Engineer: The target is the small subunit of molybdopterin converting factor from Gammaproteobacteria: MPEITLKLFASLAKVGPENIGGEIRKIPLQTGDTITSIAERADLSGKNLHLVILNGTYIDKDKRSSTQLSDGDTLSLWPPVVGG

The starting minibinder is: QSKLARALTTIIETFAKAGFKVEPVISGKKISELIITAPRLPAAIRRLLRIARKLVKRYPKVIEEVRLSPGSSKSVELRIRRNLKASDDDFPQ

Predicted complex (target, then binder):
Amino acid sequence: MPEITLKLFASLAKVGPENIGGEIRKIPLQTGDTITSIAERADLSGKNLHLVILNGTYIDKDKRSSTQLSDGDTLSLWPPVVGG
Amino acid sequence: QSKLARALTTIIETFAKAGFKVEPVISGKKISELIITAPRLPAAIRRLLRIARKLVKRYPKVIEEVRLSPGSSKSVELRIRRNLKASDDDFPQ
């Protein structure tokens, strides 16, 4: 089954009250999925994403809805840093 | 909201926006190290190390070790080991 690995950091990670969390999810890939559609299915729509890294490479915010994902991709997401 | 989370995010962002590949390693629900990959080119390595030196000076309680090692035939890896004993109490307000 096609899938991607989603890494969620800081307040996006549901791993308890650690200083910085890191959570890994496997997300089934649907035809035409983009970074934006993956975030929506992971219940992250409406959250601002500060840093988005696809396979180690930074993806600018204006490219997220047009960047399609492939089987085996790793997508790492960070929320905004509060306080600053 | 965590000062530690803010510091780690800034470290990652700085390398990523400079155009290097960044892989955070998760161990025990925490980021344990960062692997930054750069082309094996003198200018890229100089830029990589300059950024690393600045971040070590800025975050001395977060970064425990920085090590440069071979990657592939066309790359090098900078490995930044996080100080796992650091907490928000280790940061100035």
């Amino acid at each position: 089954m096609p899938e991607i690995t989603l890494k969620l950091f800081a307040s996006l990670a549901k791993v308890g009250p650690e200083n910085i969390g890191g959570e890994i999810r496997k997300i089934p890939l649907q035809t035409g999925d983009t970074i934006t559609s993956i975030a929506e299915r992971a219940d992250l729509s409406g959250k601002n994403l500060h840093l988005v890294i696809l396979n180690g490479t930074y993806i600018d915010k204006d490219k997220r809805s047009s960047t399609q994902l492939s089987d085996g991709d790793t997508l790492s997401l960070w929320p905004p840093v509060v306080g600053g | 909201q965590s000062k530690l989370a803010r510091a780690l995010t800034t470290i990652i962002e700085t390398f990523a926006k400079a155009g290097f590949k960044v892989e955070p390693v998760i161990s025990g629900k925490k980021i344990s190290e960062l692997i930054i990959t750069a082309p094996r080119l003198p200018a890229a390595i100089r830029r990589l190390l300059r950024i690393a030196r600045k971040l070590v000076k800025r975050y001395p309680k977060v970064i425990e070790e920085v090590r440069l090692s071979p990657g592939s035939s066309k790359s090098v890896e900078l490995r930044i080991r996080r100080n796992l004993k650091a907490s928000d109490d280790d940061f100035p307000q």

Analyst: All the structures and effects we discuss are a structural model's predictions, plausible but not verified by measurement.

Engineer: What does K to I at binder position 29 do? K29 touches target V15 and makes a backbone hydrogen bond with target G22.

Analyst: Predicted binding is essentially unchanged, so the starting design remains the current lead. Isoleucine keeps both interactions, probably because a bond between backbones depends little on the side chain.

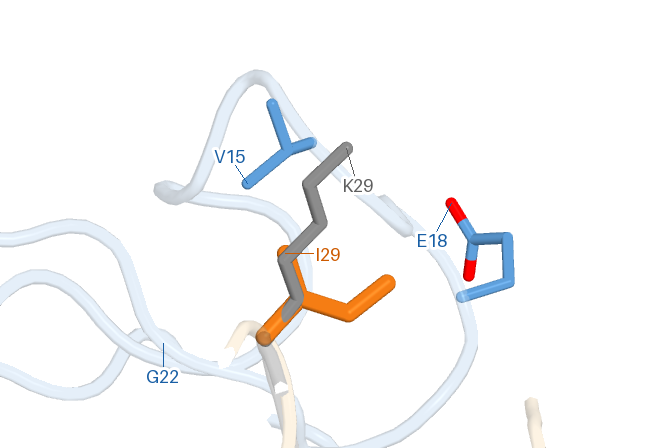
K to I at binder position 29, with the old side chain gray, the new one orange, and target V15, E18 and G22 blue. These views use one predicted model apiece and draw its polar contacts as dashes; the text follows the consensus of the predictions, so the two can differ.

Engineer: What about I to T at position 12 with K to T at position 29? The binder's I12, in the first helix, rests against target L51 and W78.

Analyst: Predicted binding is stronger, and this mutant becomes the current lead. Both threonines preserve their predecessors' contacts, while binder I31 gains target W78 and binder Q1 leaves target V82. Neither substitution can be credited alone.

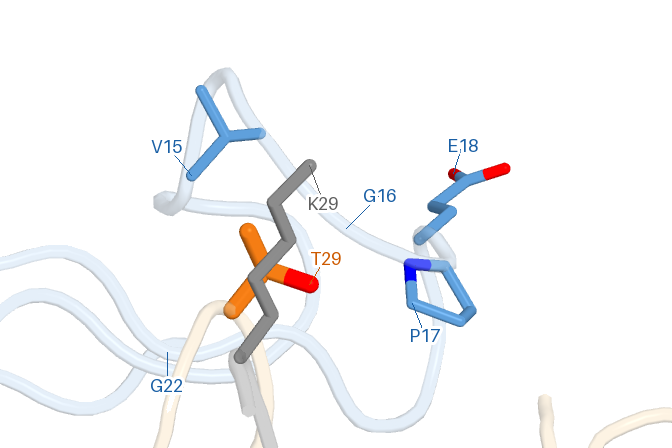
K to T at binder position 29, beside target V15, G16, P17 and G22.

Engineer: And I to L at position 31? That isoleucine, on the binder's second strand, touches target F9 and W78.

Analyst: Predicted affinity is much higher, so the leucine is carried forward. It keeps only F9, but binder A16 now meets target I53 and binder T29 meets target G16. The salt bridge from binder E23 to target K7 disappears. Leucine's different branching may let the binder settle more snugly.

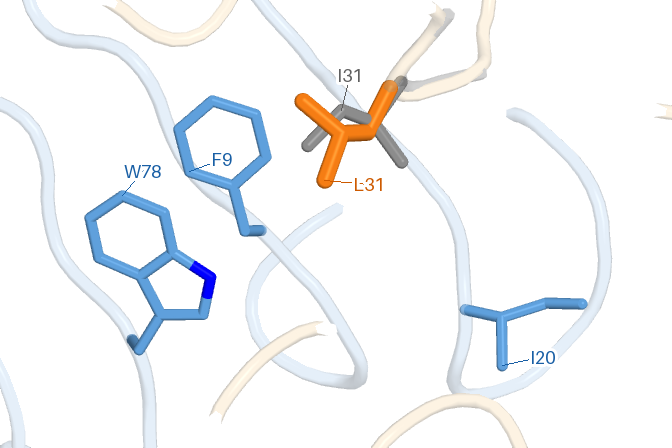
I to L at binder position 31, with target F9, I20 and W78.

Engineer: The binder's R6, in the first helix, lies against target V81. How does R to W at position 6 fare?

Analyst: Predicted binding is about the same, and the current lead keeps arginine. Tryptophan spreads along the target's tail from V81 to G84, but covering a glycine-rich, probably mobile end may be worth little.

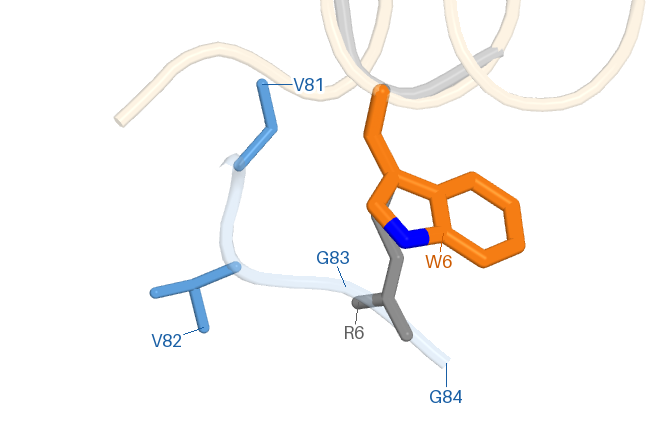
R to W at binder position 6, along target V81 to G84.

Engineer: Take I to F at position 26 with T to K at position 29. Binder I26, on the first strand, sits among target K7, F9, G22, E23 and I24, while binder T29 touches target V15 and G16 and bonds to G22.

Analyst: The pair is predicted to diminish binding sharply and is dropped. Phenylalanine loses target F9 and E23, lysine retains only the backbone bond, and binder A16 separates from target I53. The rigid ring may fit this hollow poorly, though its effect isn't isolated.

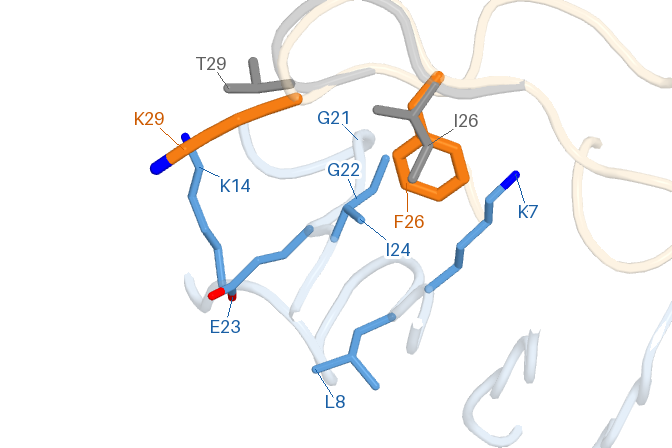
I to F at binder position 26 and T to K at position 29, near target K7, G22, E23 and I24.

Engineer: What of K to H at position 21, where the binder's first strand lies against target G56?

Analyst: Predicted affinity hardly moves, so lysine stays. Histidine keeps G56 and adds a hydrogen bond to the backbone of target N55, and binder Q1 picks up target V81. The new bond may merely replace one with water.

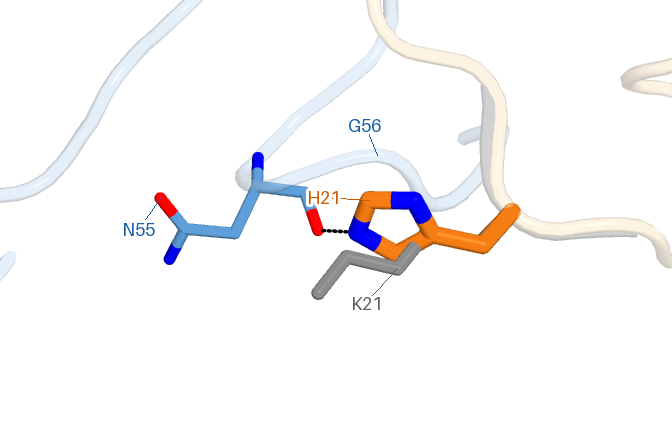
K to H at binder position 21, beside target N55 and G56.

Engineer: Binder K17 reaches from the first helix to target Y58. What happens with K to N at position 17?

Analyst: Predicted binding is far weaker, and the current lead stands. The mutant cannot be placed reliably on the target, so its contacts are unknown. Asparagine may be too short to lie along the tyrosine ring as lysine can.

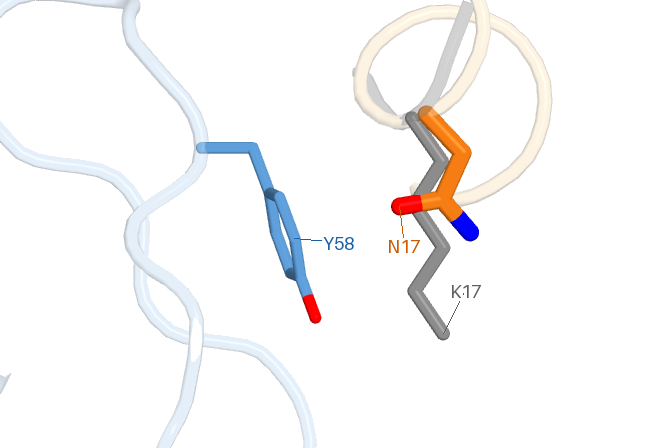
K to N at binder position 17, overlaid on the earlier design's pose, next to target Y58.

Engineer: Suppose we combine Q to E at position 1 with F to Y at position 20. Both are binder loop residues, with Q1 touching target V82 and F20 just grazing target G56.

Analyst: They leave predicted binding much as it is, and neither is kept. Glutamate shifts to target V81, and tyrosine still only skims G56. Both positions seem peripheral.

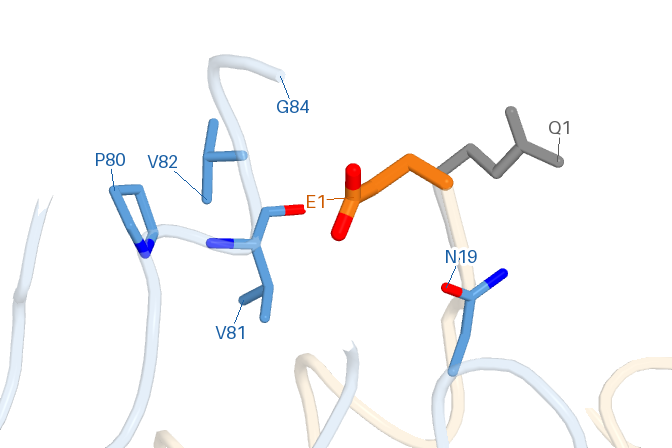
Q to E at binder position 1, with target N19, V81 and V82.

Engineer: How about Q to V at position 1 with A to M at position 16? Binder Q1 meets target V82, and A16, in the binder's helix, meets target I53.

Analyst: Predicted binding is greatly reduced, so both are discarded. Valine moves to target V81. Methionine touches target I53 and Y58, while binder K17 loses Y58. Binder T9 gains target L51 and the salt bridge to target K7 returns, without making up the loss. Methionine may crowd out the lysine, though the pairing leaves that uncertain.

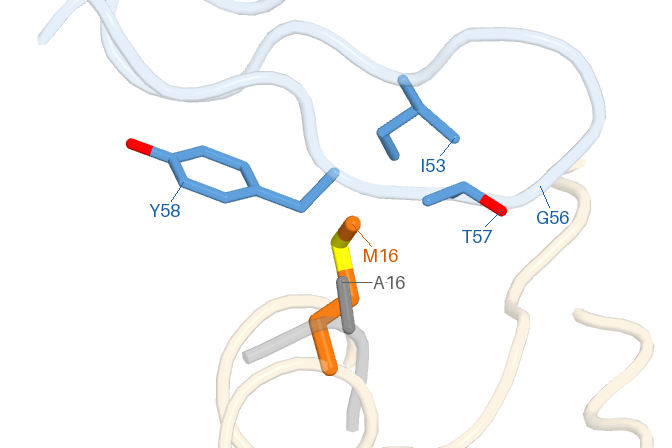
A to M at binder position 16, among target I53, G56, T57 and Y58.

Engineer: Consider E to Q at position 13 with V to M at position 22. Binder E13 hydrogen-bonds to target H50 and touches L51 beside it. Binder V22 contacts target I53 and pairs its backbone with target G56.

Analyst: Predicted affinity is far lower, and the current lead is retained. No dependable bound arrangement emerges. Removing the charge near H50 or adding bulk near I53 could each be responsible.

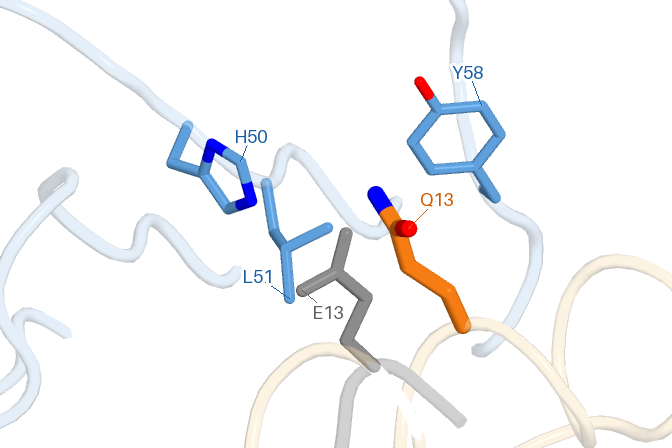
E to Q at binder position 13, with target H50, L51 and Y58.

Engineer: What about T to K at position 29 with I to V at position 36? Binder T29 contacts target V15, G16 and G22, while I36, on the same binder strand, has no lasting contact with the target.

Analyst: This mutant is predicted to boost binding and becomes the current lead. Lysine keeps V15 and the G22 backbone bond but gives up G16, and valine stays off the interface. Binder R6 gains a hydrogen bond to the backbone of target G83. These contacts don't clearly explain the gain or assign it to either substitution.

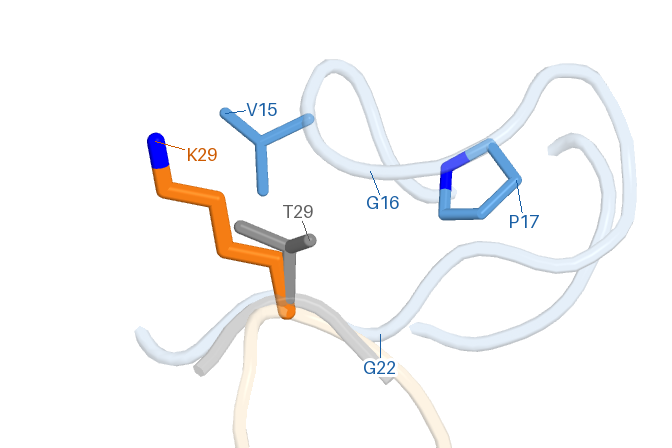
T to K at binder position 29, near target V15, G16, P17 and G22.

Engineer: And P to W at position 24 with R to L at position 82? Binder P24, on the first strand, nestles against target F9 and W78, and its backbone bonds to target K7. Binder R82, on the fourth strand, brushes target I20.

Analyst: Predicted binding is weaker, so neither goes forward. Tryptophan preserves proline's interactions, and leucine has no stable contact. Binder L4 and A5 gain target N19, and binder L8 gains target I20, but binder A16 loses target I53 and binder I26 loses target E23. The large ring may tilt the binder.

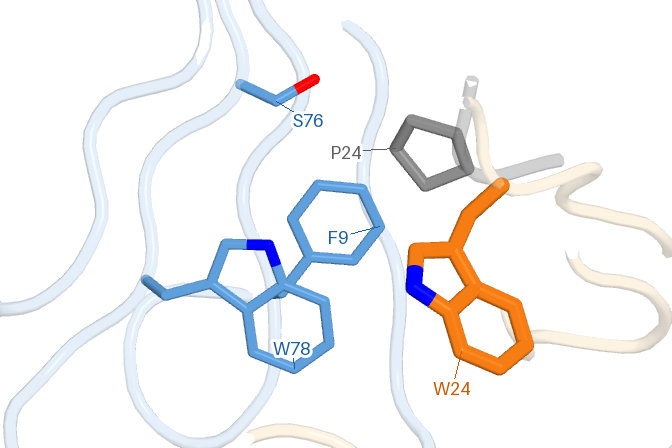
P to W at binder position 24, against target F9, S76 and W78.

Engineer: Binder K30, on the second strand, rests on target P17. What does K to L at position 30 give?

Analyst: Predicted binding is effectively unchanged, and lysine remains. Leucine touches P17 too, suggesting that either carbon chain serves. Binder R6 loses its bond to target G83 at no evident cost.

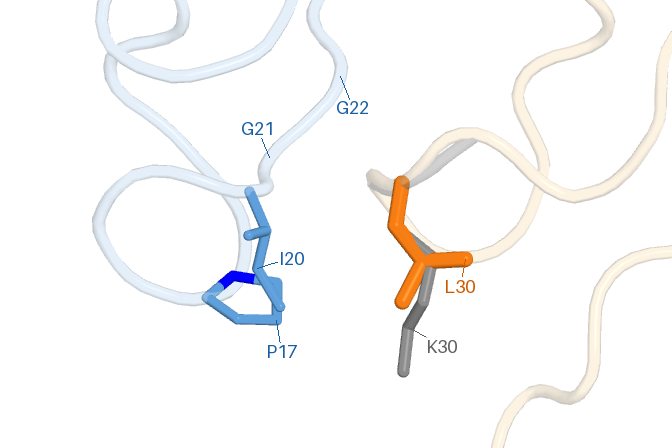
K to L at binder position 30, beside target P17, I20, G21 and G22.

Engineer: What follows from A to L at position 5 with K to L at position 17? In the binder's helix, A5 lies at the edge of contact with target A10, N19, I20 and V81, and K17 sits on target Y58.

Analyst: Predicted affinity is much lower, and the mutant is set aside. Binder L5 engages target A10 and V81, and binder L17 keeps Y58. The salt bridge to target K7 forms and binder P24 gains target S76, but binder A16 and V22 both leave target I53, and the bond to target G83 goes. Either leucine might shift the helix, so simply touching Y58 appears insufficient.

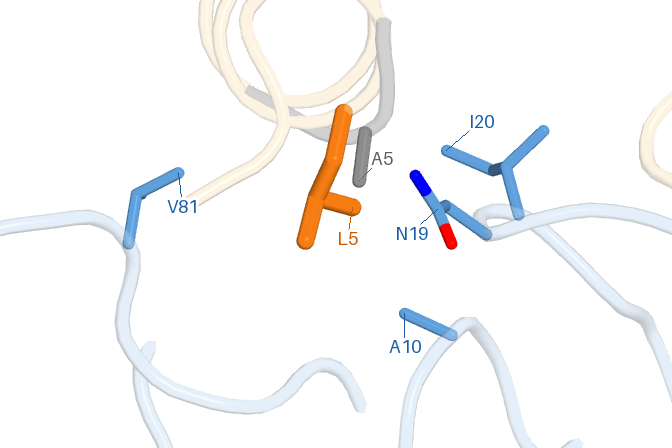
A to L at binder position 5, with target A10, N19, I20 and V81.

Engineer: How does A to K at position 5 do alongside T to V at position 9? Binder A5 has only those glancing contacts, and T9, a helical turn away, touches target W78.

Analyst: Predicted binding is reduced, leaving the current lead in place. Lysine reaches target A10 and N19, and valine adds target V81 to W78. Binder S2 gains target N19, binder L8 and K30 gain target I20, and the bond to target G83 is lost. The contacts offer no clear explanation, though both mutants enlarging position 5 fare worse.

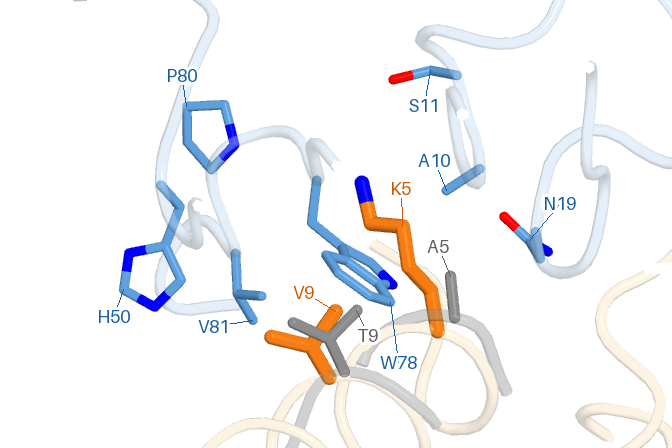
A to K at binder position 5 and T to V at position 9, near target A10, N19, W78 and V81.

Engineer: What about L to K at position 4 with R to L at position 6? In the binder's helix, L4 touches target I20, while R6 touches target V81 and bonds to G83.

Analyst: Together they are predicted to diminish binding, and neither is adopted. Lysine only grazes target N19 and I20, and leucine keeps just V81. Binder R82 gains I20, but binder V22 loses target I53. Poorer hydrophobic contact is a plausible cause, with each substitution's share unknown.

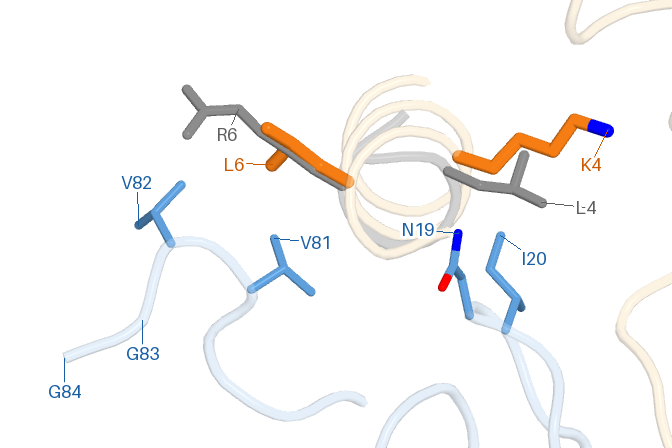
L to K at binder position 4 and R to L at position 6, with target N19, I20, V81 and G83.

Engineer: Which design is best overall?

Analyst: The current lead, whose predicted binding is far stronger than the starting design's, with a confidently modelled interface. It carries I to T at position 12, I to L at position 31 and I to V at position 36, and position 29 is lysine again: QSKLARALTTITETFAKAGFKVEPVISGKKLSELIVTAPRLPAAIRRLLRIARKLVKRYPKVIEEVRLSPGSSKSVELRIRRNLKASDDDFPQ

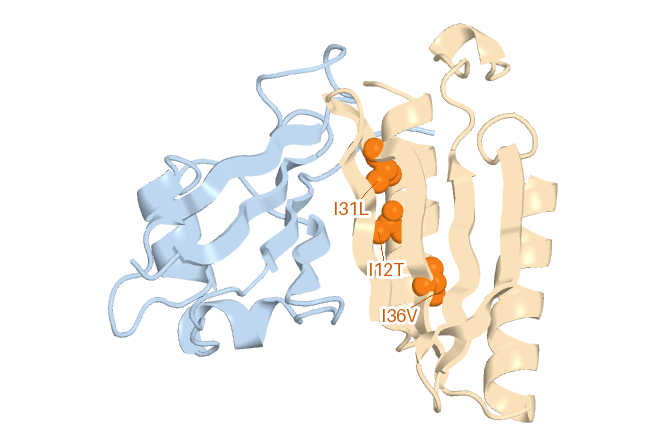
The final complex, with the target pale blue, the binder pale orange and side chains that differ from the start as orange spheres.

Engineer: So what does this target want from a binder?

Analyst: The predictions favor modestly sized side chains over the target's hydrophobic F9, L51, I53 and W78. The binder's helix supplies threonines at 9 and 12 and alanine at 16, and its strands supply nonpolar V22, P24, I26 and L31. Alongside, they favor glutamate at 13 facing target H50 and a long lysine at 17 on target Y58. Backbone bonds from binder positions 22 and 29 hold target G56 and G22, and position 29 accepts several side chains.

They disfavor shortening residue 17 to asparagine. From paired substitutions, and so less certainly, they also argue against added bulk at binder positions 5, 16, 22, 24 and 26, and against replacing binder L4 and R6 with lysine and leucine. Several mutants with weaker predicted binding lose contact with target I53, whereas extra contact with the target's tail, or a salt bridge to its K7, brings no reliable benefit. The predictions favor preserving the central fit over collecting contacts at the edges.